Scientist: A loop leucine, nestled against the binder's phenylalanines, marks this site on the PTS fructose transporter subunit IIA from Spirochaetota.

The target is: MEGICKRLSTDCILLDLHEQDKEQIIRKLVSALHEAHHLSDPEKLLVDIMAREELASTCLGSGCAVPHAHSETLSTSLLAAARITPPADLETPDGHPISLVFLLVGPSKNTVVHLKLLSKLARLLHDEVFRHQLLASDCAEAFHALICKQEA

The starting minibinder, 68 residues long, is: SPFVYEFSSVAEFFRALLRTYEETLRFLDATADRPGDPASQARAREFVERIDAVFEGAQRYLERQRRQ

How are its variants judged?

Colleague: Structures and outcomes alike are computed rather than measured, with each change's effect inferred from how a predicted interface scores.

Scientist: What does F to V at position 13 do? In the binder's first helix, F13 rests on target P93.

Colleague: It is predicted to diminish binding. No reliable arrangement emerges, so I can only suggest that valine is too short to reach that loop.

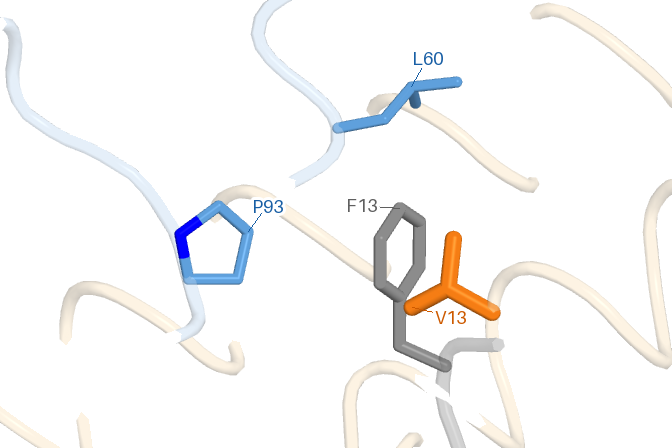
F to V at position 13, with the old side chain gray, the new one orange, and target L60 and P93 blue. Dashes in these pictures mark polar contacts in a single prediction; some don't hold up in repeat predictions, and the text doesn't count them.

Scientist: And S to V at position 40, in the second helix? The serine has no lasting target contact.

Colleague: That variant is superior by the score and becomes the running best. Valine makes no lasting contact either, so the interface doesn't explain the gain.

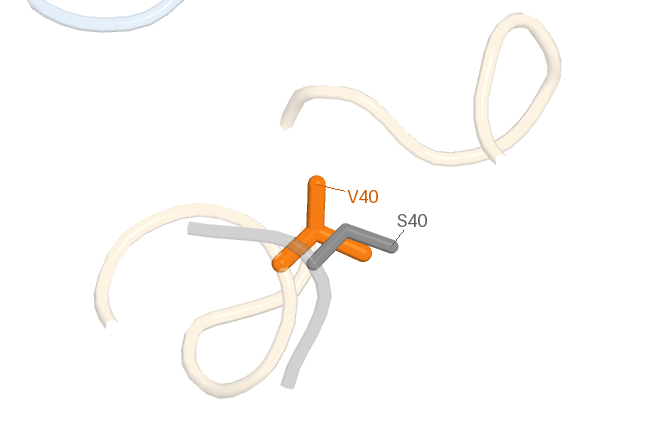
S to V at position 40, with no target residue near enough to draw.

Scientist: Binder F14 lies against target L60, G61 and D94. What about F to H at position 14?

Colleague: This is predicted to boost binding and is kept. Histidine hydrogen-bonds to the backbone of target L60, and binder F13 now reaches L60, though binder E22 loses a salt bridge to target R123. A polar ring probably suits the loop's available backbone.

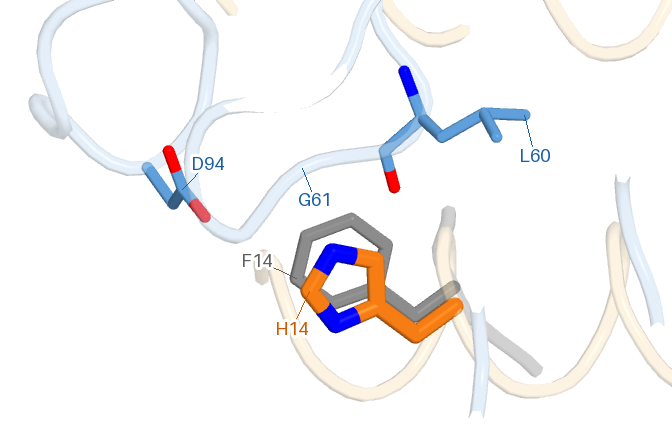
F to H at position 14, beside target L60, G61 and D94.

Scientist: How does Q to F at position 59 fare? This second-helix glutamine grazes target A56 and S57.

Colleague: It is far inferior by the score. Phenylalanine finds no stable contact, perhaps because this loop edge suits a flexible polar group.

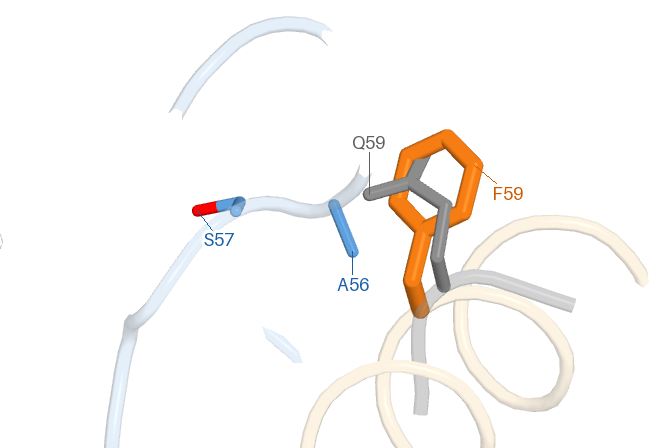
Q to F at position 59, near target A56 and S57.

Scientist: In the same helix, I51 meets target L118. What follows from I to T at position 51?

Colleague: The score hardly moves, and isoleucine stays. Threonine only brushes target L115 and L118, and the binder loses some packing against target E91 and T92, apparently at little cost.

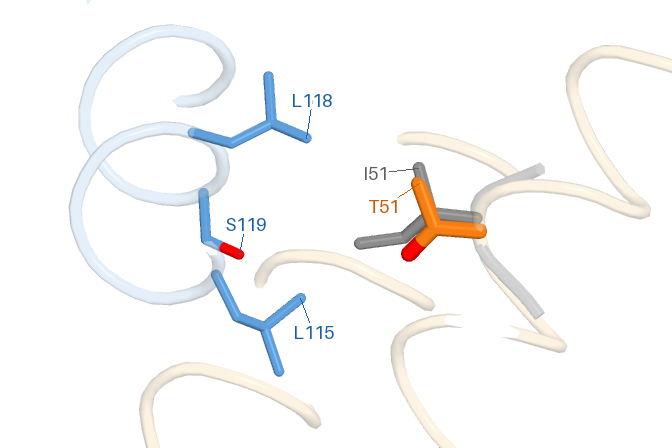
I to T at position 51, with target L115, L118 and S119.

Scientist: What about T to K at position 24? This first-helix threonine sits against L115 and S119 on a target helix.

Colleague: Binding is predicted to diminish sharply. There is no dependable pose to inspect, but a long, charged side chain may not fit between the helices.

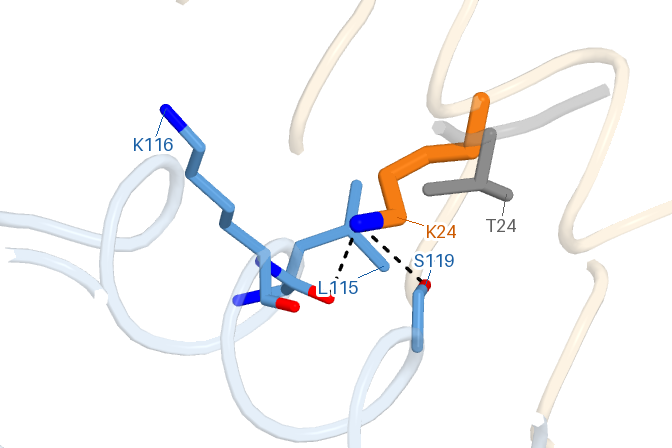
T to K at position 24, facing target L115, K116 and S119.

Scientist: And T to A at position 24, replacing that same threonine?

Colleague: Far superior by the score, it becomes the running best. Alanine touches target L115 but not S119, and binder F13 leaves target L60. The smaller side chain plausibly lets the helices settle together.

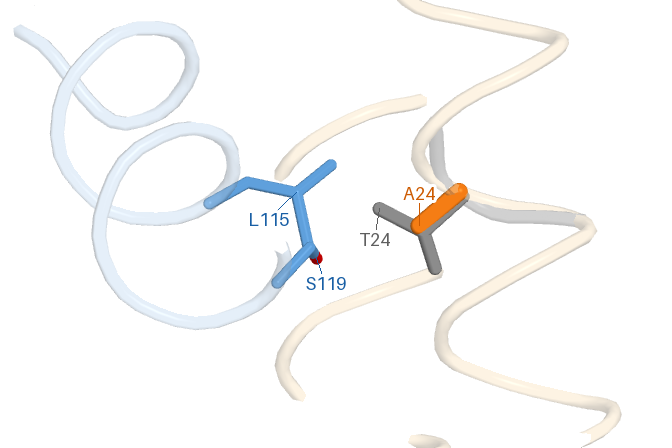
T to A at position 24, facing target L115 and S119.

Scientist: Consider Y to L at position 21, E to W at position 22 and D to Q at position 52 together. Y21 covers target L60, L118, S119 and A122, and E22 skims target R123. D52 salt-bridges target R52 and hydrogen-bonds to target H68.

Colleague: The combination is predicted to diminish binding greatly. On the target, leucine retains only S119 and A122, tryptophan leans on R123, and glutamine touches and hydrogen-bonds to R52. Binder F13 and L17 lose target P93 and L60, respectively. A looser hold on the loops may matter, but no single change can be blamed.

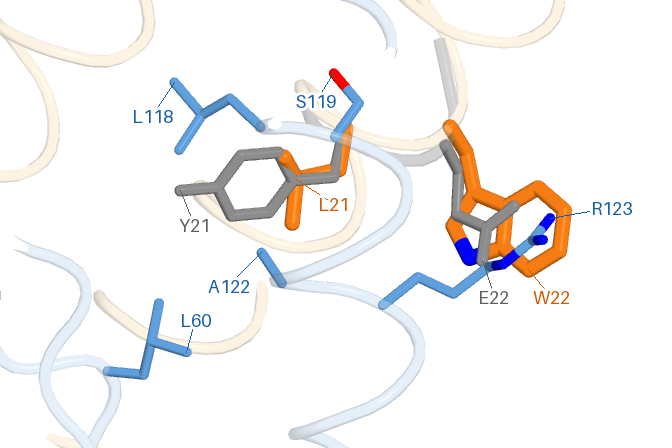
Y to L at position 21 and E to W at position 22, with target L60, L118, S119, A122 and R123.

Scientist: What does D to L at position 52 do alone, given the aspartate's links to target R52 and H68?

Colleague: Predicted binding is about level, so aspartate remains. Leucine meets target L55 instead, and that hydrophobic contact may offset the lost polar ones.

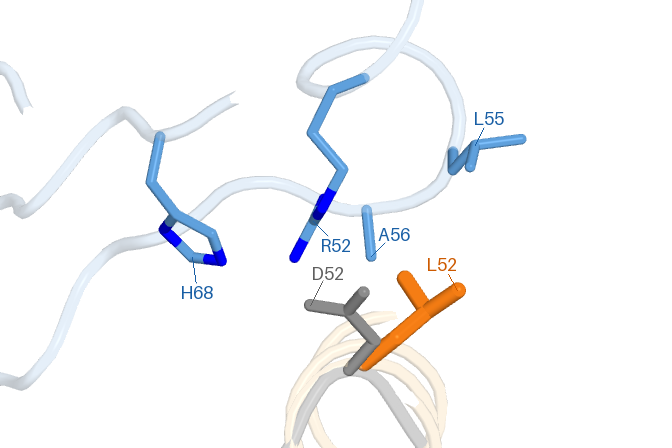
D to L at position 52, among target R52, L55, A56 and H68.

Scientist: Take H to K at position 14, A to G at position 24 and E to A at position 56. The old residues meet the target's L60 backbone, L115 and A56, respectively.

Colleague: The variant roughly ties with the running best and isn't kept. Lysine salt-bridges target D94, glycine and alanine only graze their partners, and binder L62 gains target P93. Gains and losses may cancel.

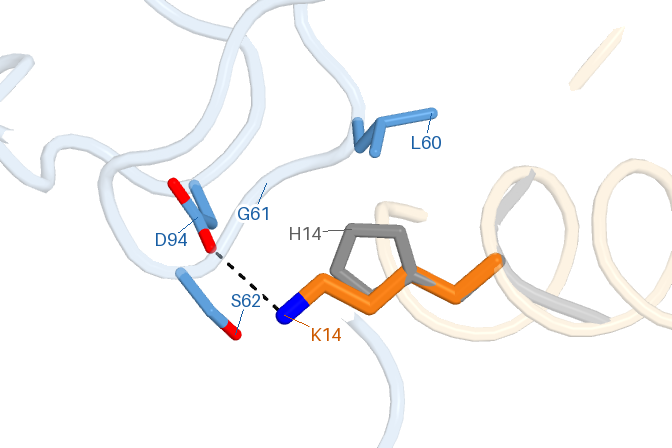
H to K at position 14, beside target L60, G61, S62 and D94.

Scientist: In the first helix, binder L28 contacts target L115 and K116. How about L to Y at position 28?

Colleague: By the score, it is markedly inferior. Tyrosine touches target V112 and K116, hydrogen-bonding to the latter, but leaves L115, and binder H14 loses its bond to the target backbone. The larger ring may displace the helix.

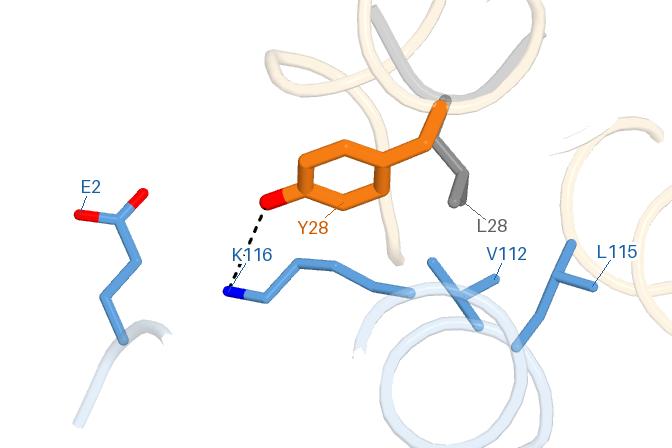
L to Y at position 28, with target E2, V112, L115 and K116.

Scientist: And A to V at position 24, where alanine rests on target L115?

Colleague: That is predicted to diminish binding substantially. Valine reaches target L115 and S119, but binder F27 and L28 lose L115, and binder Q41 loses its hydrogen bond to target T111. Branched like threonine, valine probably wedges the helices apart.

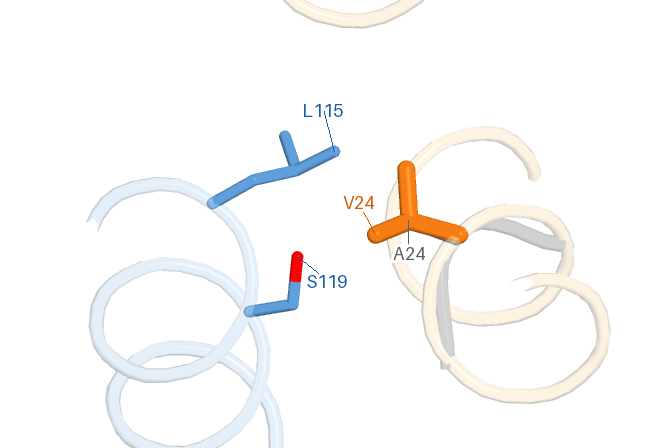
A to V at position 24, facing target L115 and S119.

Scientist: From the second helix, binder F47 also touches target L115. What does F to M at position 47 give?

Colleague: Much the same score, so phenylalanine stays. Methionine keeps the contact, suggesting that a ring is optional.

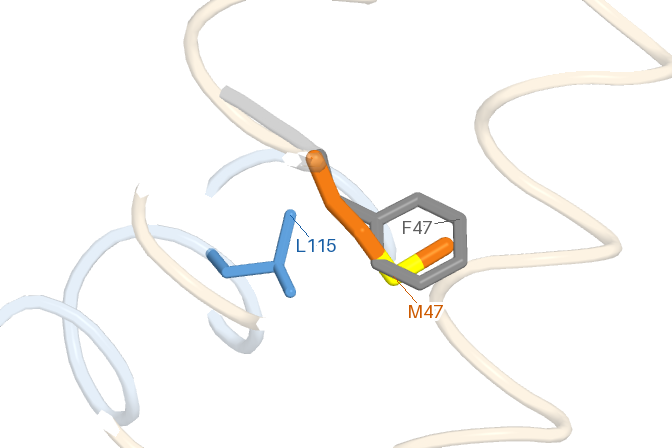
F to M at position 47, against target L115.

Scientist: And F to Y at position 47, at that same contact?

Colleague: Predicted binding is essentially unchanged, and the running best stands. Tyrosine also lies on target L115, its hydroxyl seemingly making little difference.

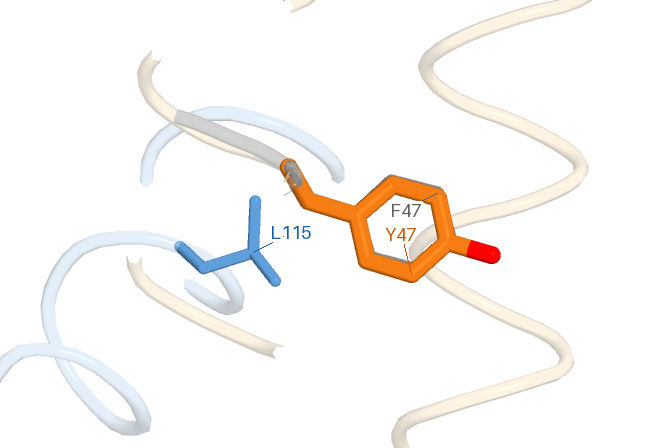
F to Y at position 47, against target L115.

Scientist: What about Y to M at position 21? The tyrosine spans target L60, L118, S119 and A122.

Colleague: It scores about even and isn't carried forward. Methionine keeps all but L60, while binder E22 regains its salt bridge to target R123. The aromatic ring appears dispensable.

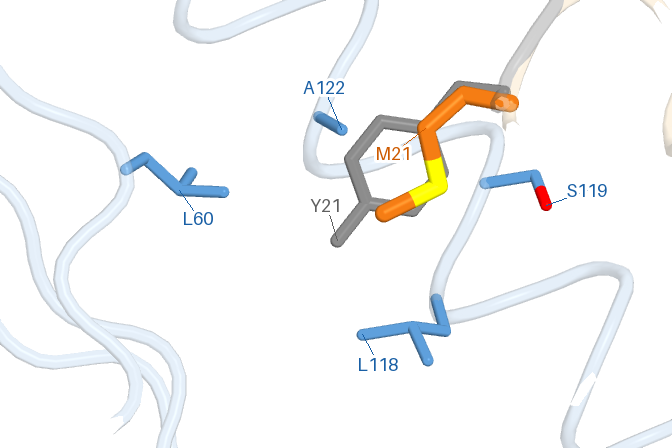
Y to M at position 21, with target L60, L118, S119 and A122.

Scientist: Consider L to I at position 18, Y to A at position 21 and Q to E at position 41. L18 touches target H126, and Y21 spans that same patch. Q41, in the second helix, contacts target V112 and hydrogen-bonds to the backbone of target T111.

Colleague: Together they are predicted to boost binding, and all are kept. On the target, isoleucine retains H126, alanine only S119, and glutamate the T111 bond. Binder V10 gains target P93, binder F13 regains target L60, binder L17 moves from L60 to target A122, and binder F27 leaves target L115. The first helix may reseat, and glutamate may suit nearby target K109, but no change is isolated.

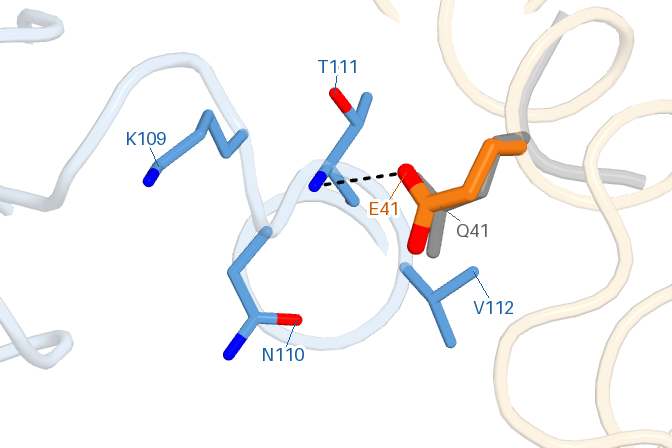
Q to E at position 41, near target K109, N110, T111 and V112.

Scientist: Which design is best overall?

Colleague: That variant, which is far superior to the start by the score and has a confidently predicted interface. It carries H14, I18, A21, A24, V40 and E41.

Its sequence is: SPFVYEFSSVAEFHRALIRTAEEALRFLDATADRPGDPAVEARAREFVERIDAVFEGAQRYLERQRRQ

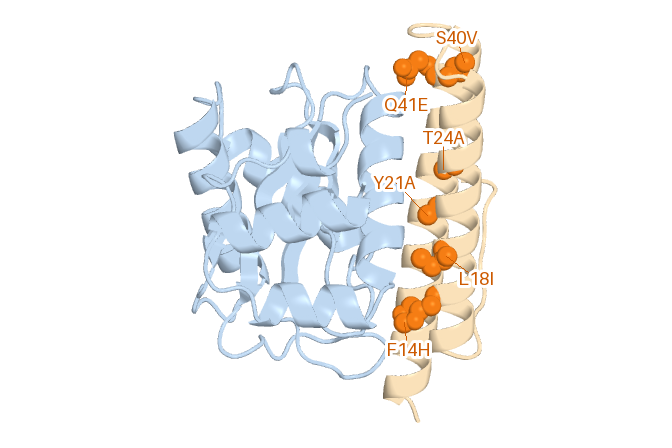
The whole final complex, with the target pale blue, the binder pale orange and side chains that differ from the start as orange spheres.

Scientist: So what does this target want from a binder?

Colleague: The predictions favor a close hydrophobic fit around target L115: a small alanine at binder position 24, leucine at 28, and phenylalanine, methionine or tyrosine at 47. Across the target loops, they favor binder F13 against L60 and P93, and binder H14 bonding to the L60 backbone. Binder Q59 and E41 also bond to target backbone in the final model, at S57 and T111. Binder L25 and F55 make broad contacts, though no variant tests them.

Binder positions 21, 51 and 52 allow some latitude, and valine is favored at 40 for reasons the contacts don't reveal. The predictions argue against long or branched side chains at 24, tyrosine at 28, valine at 13 and phenylalanine at 59.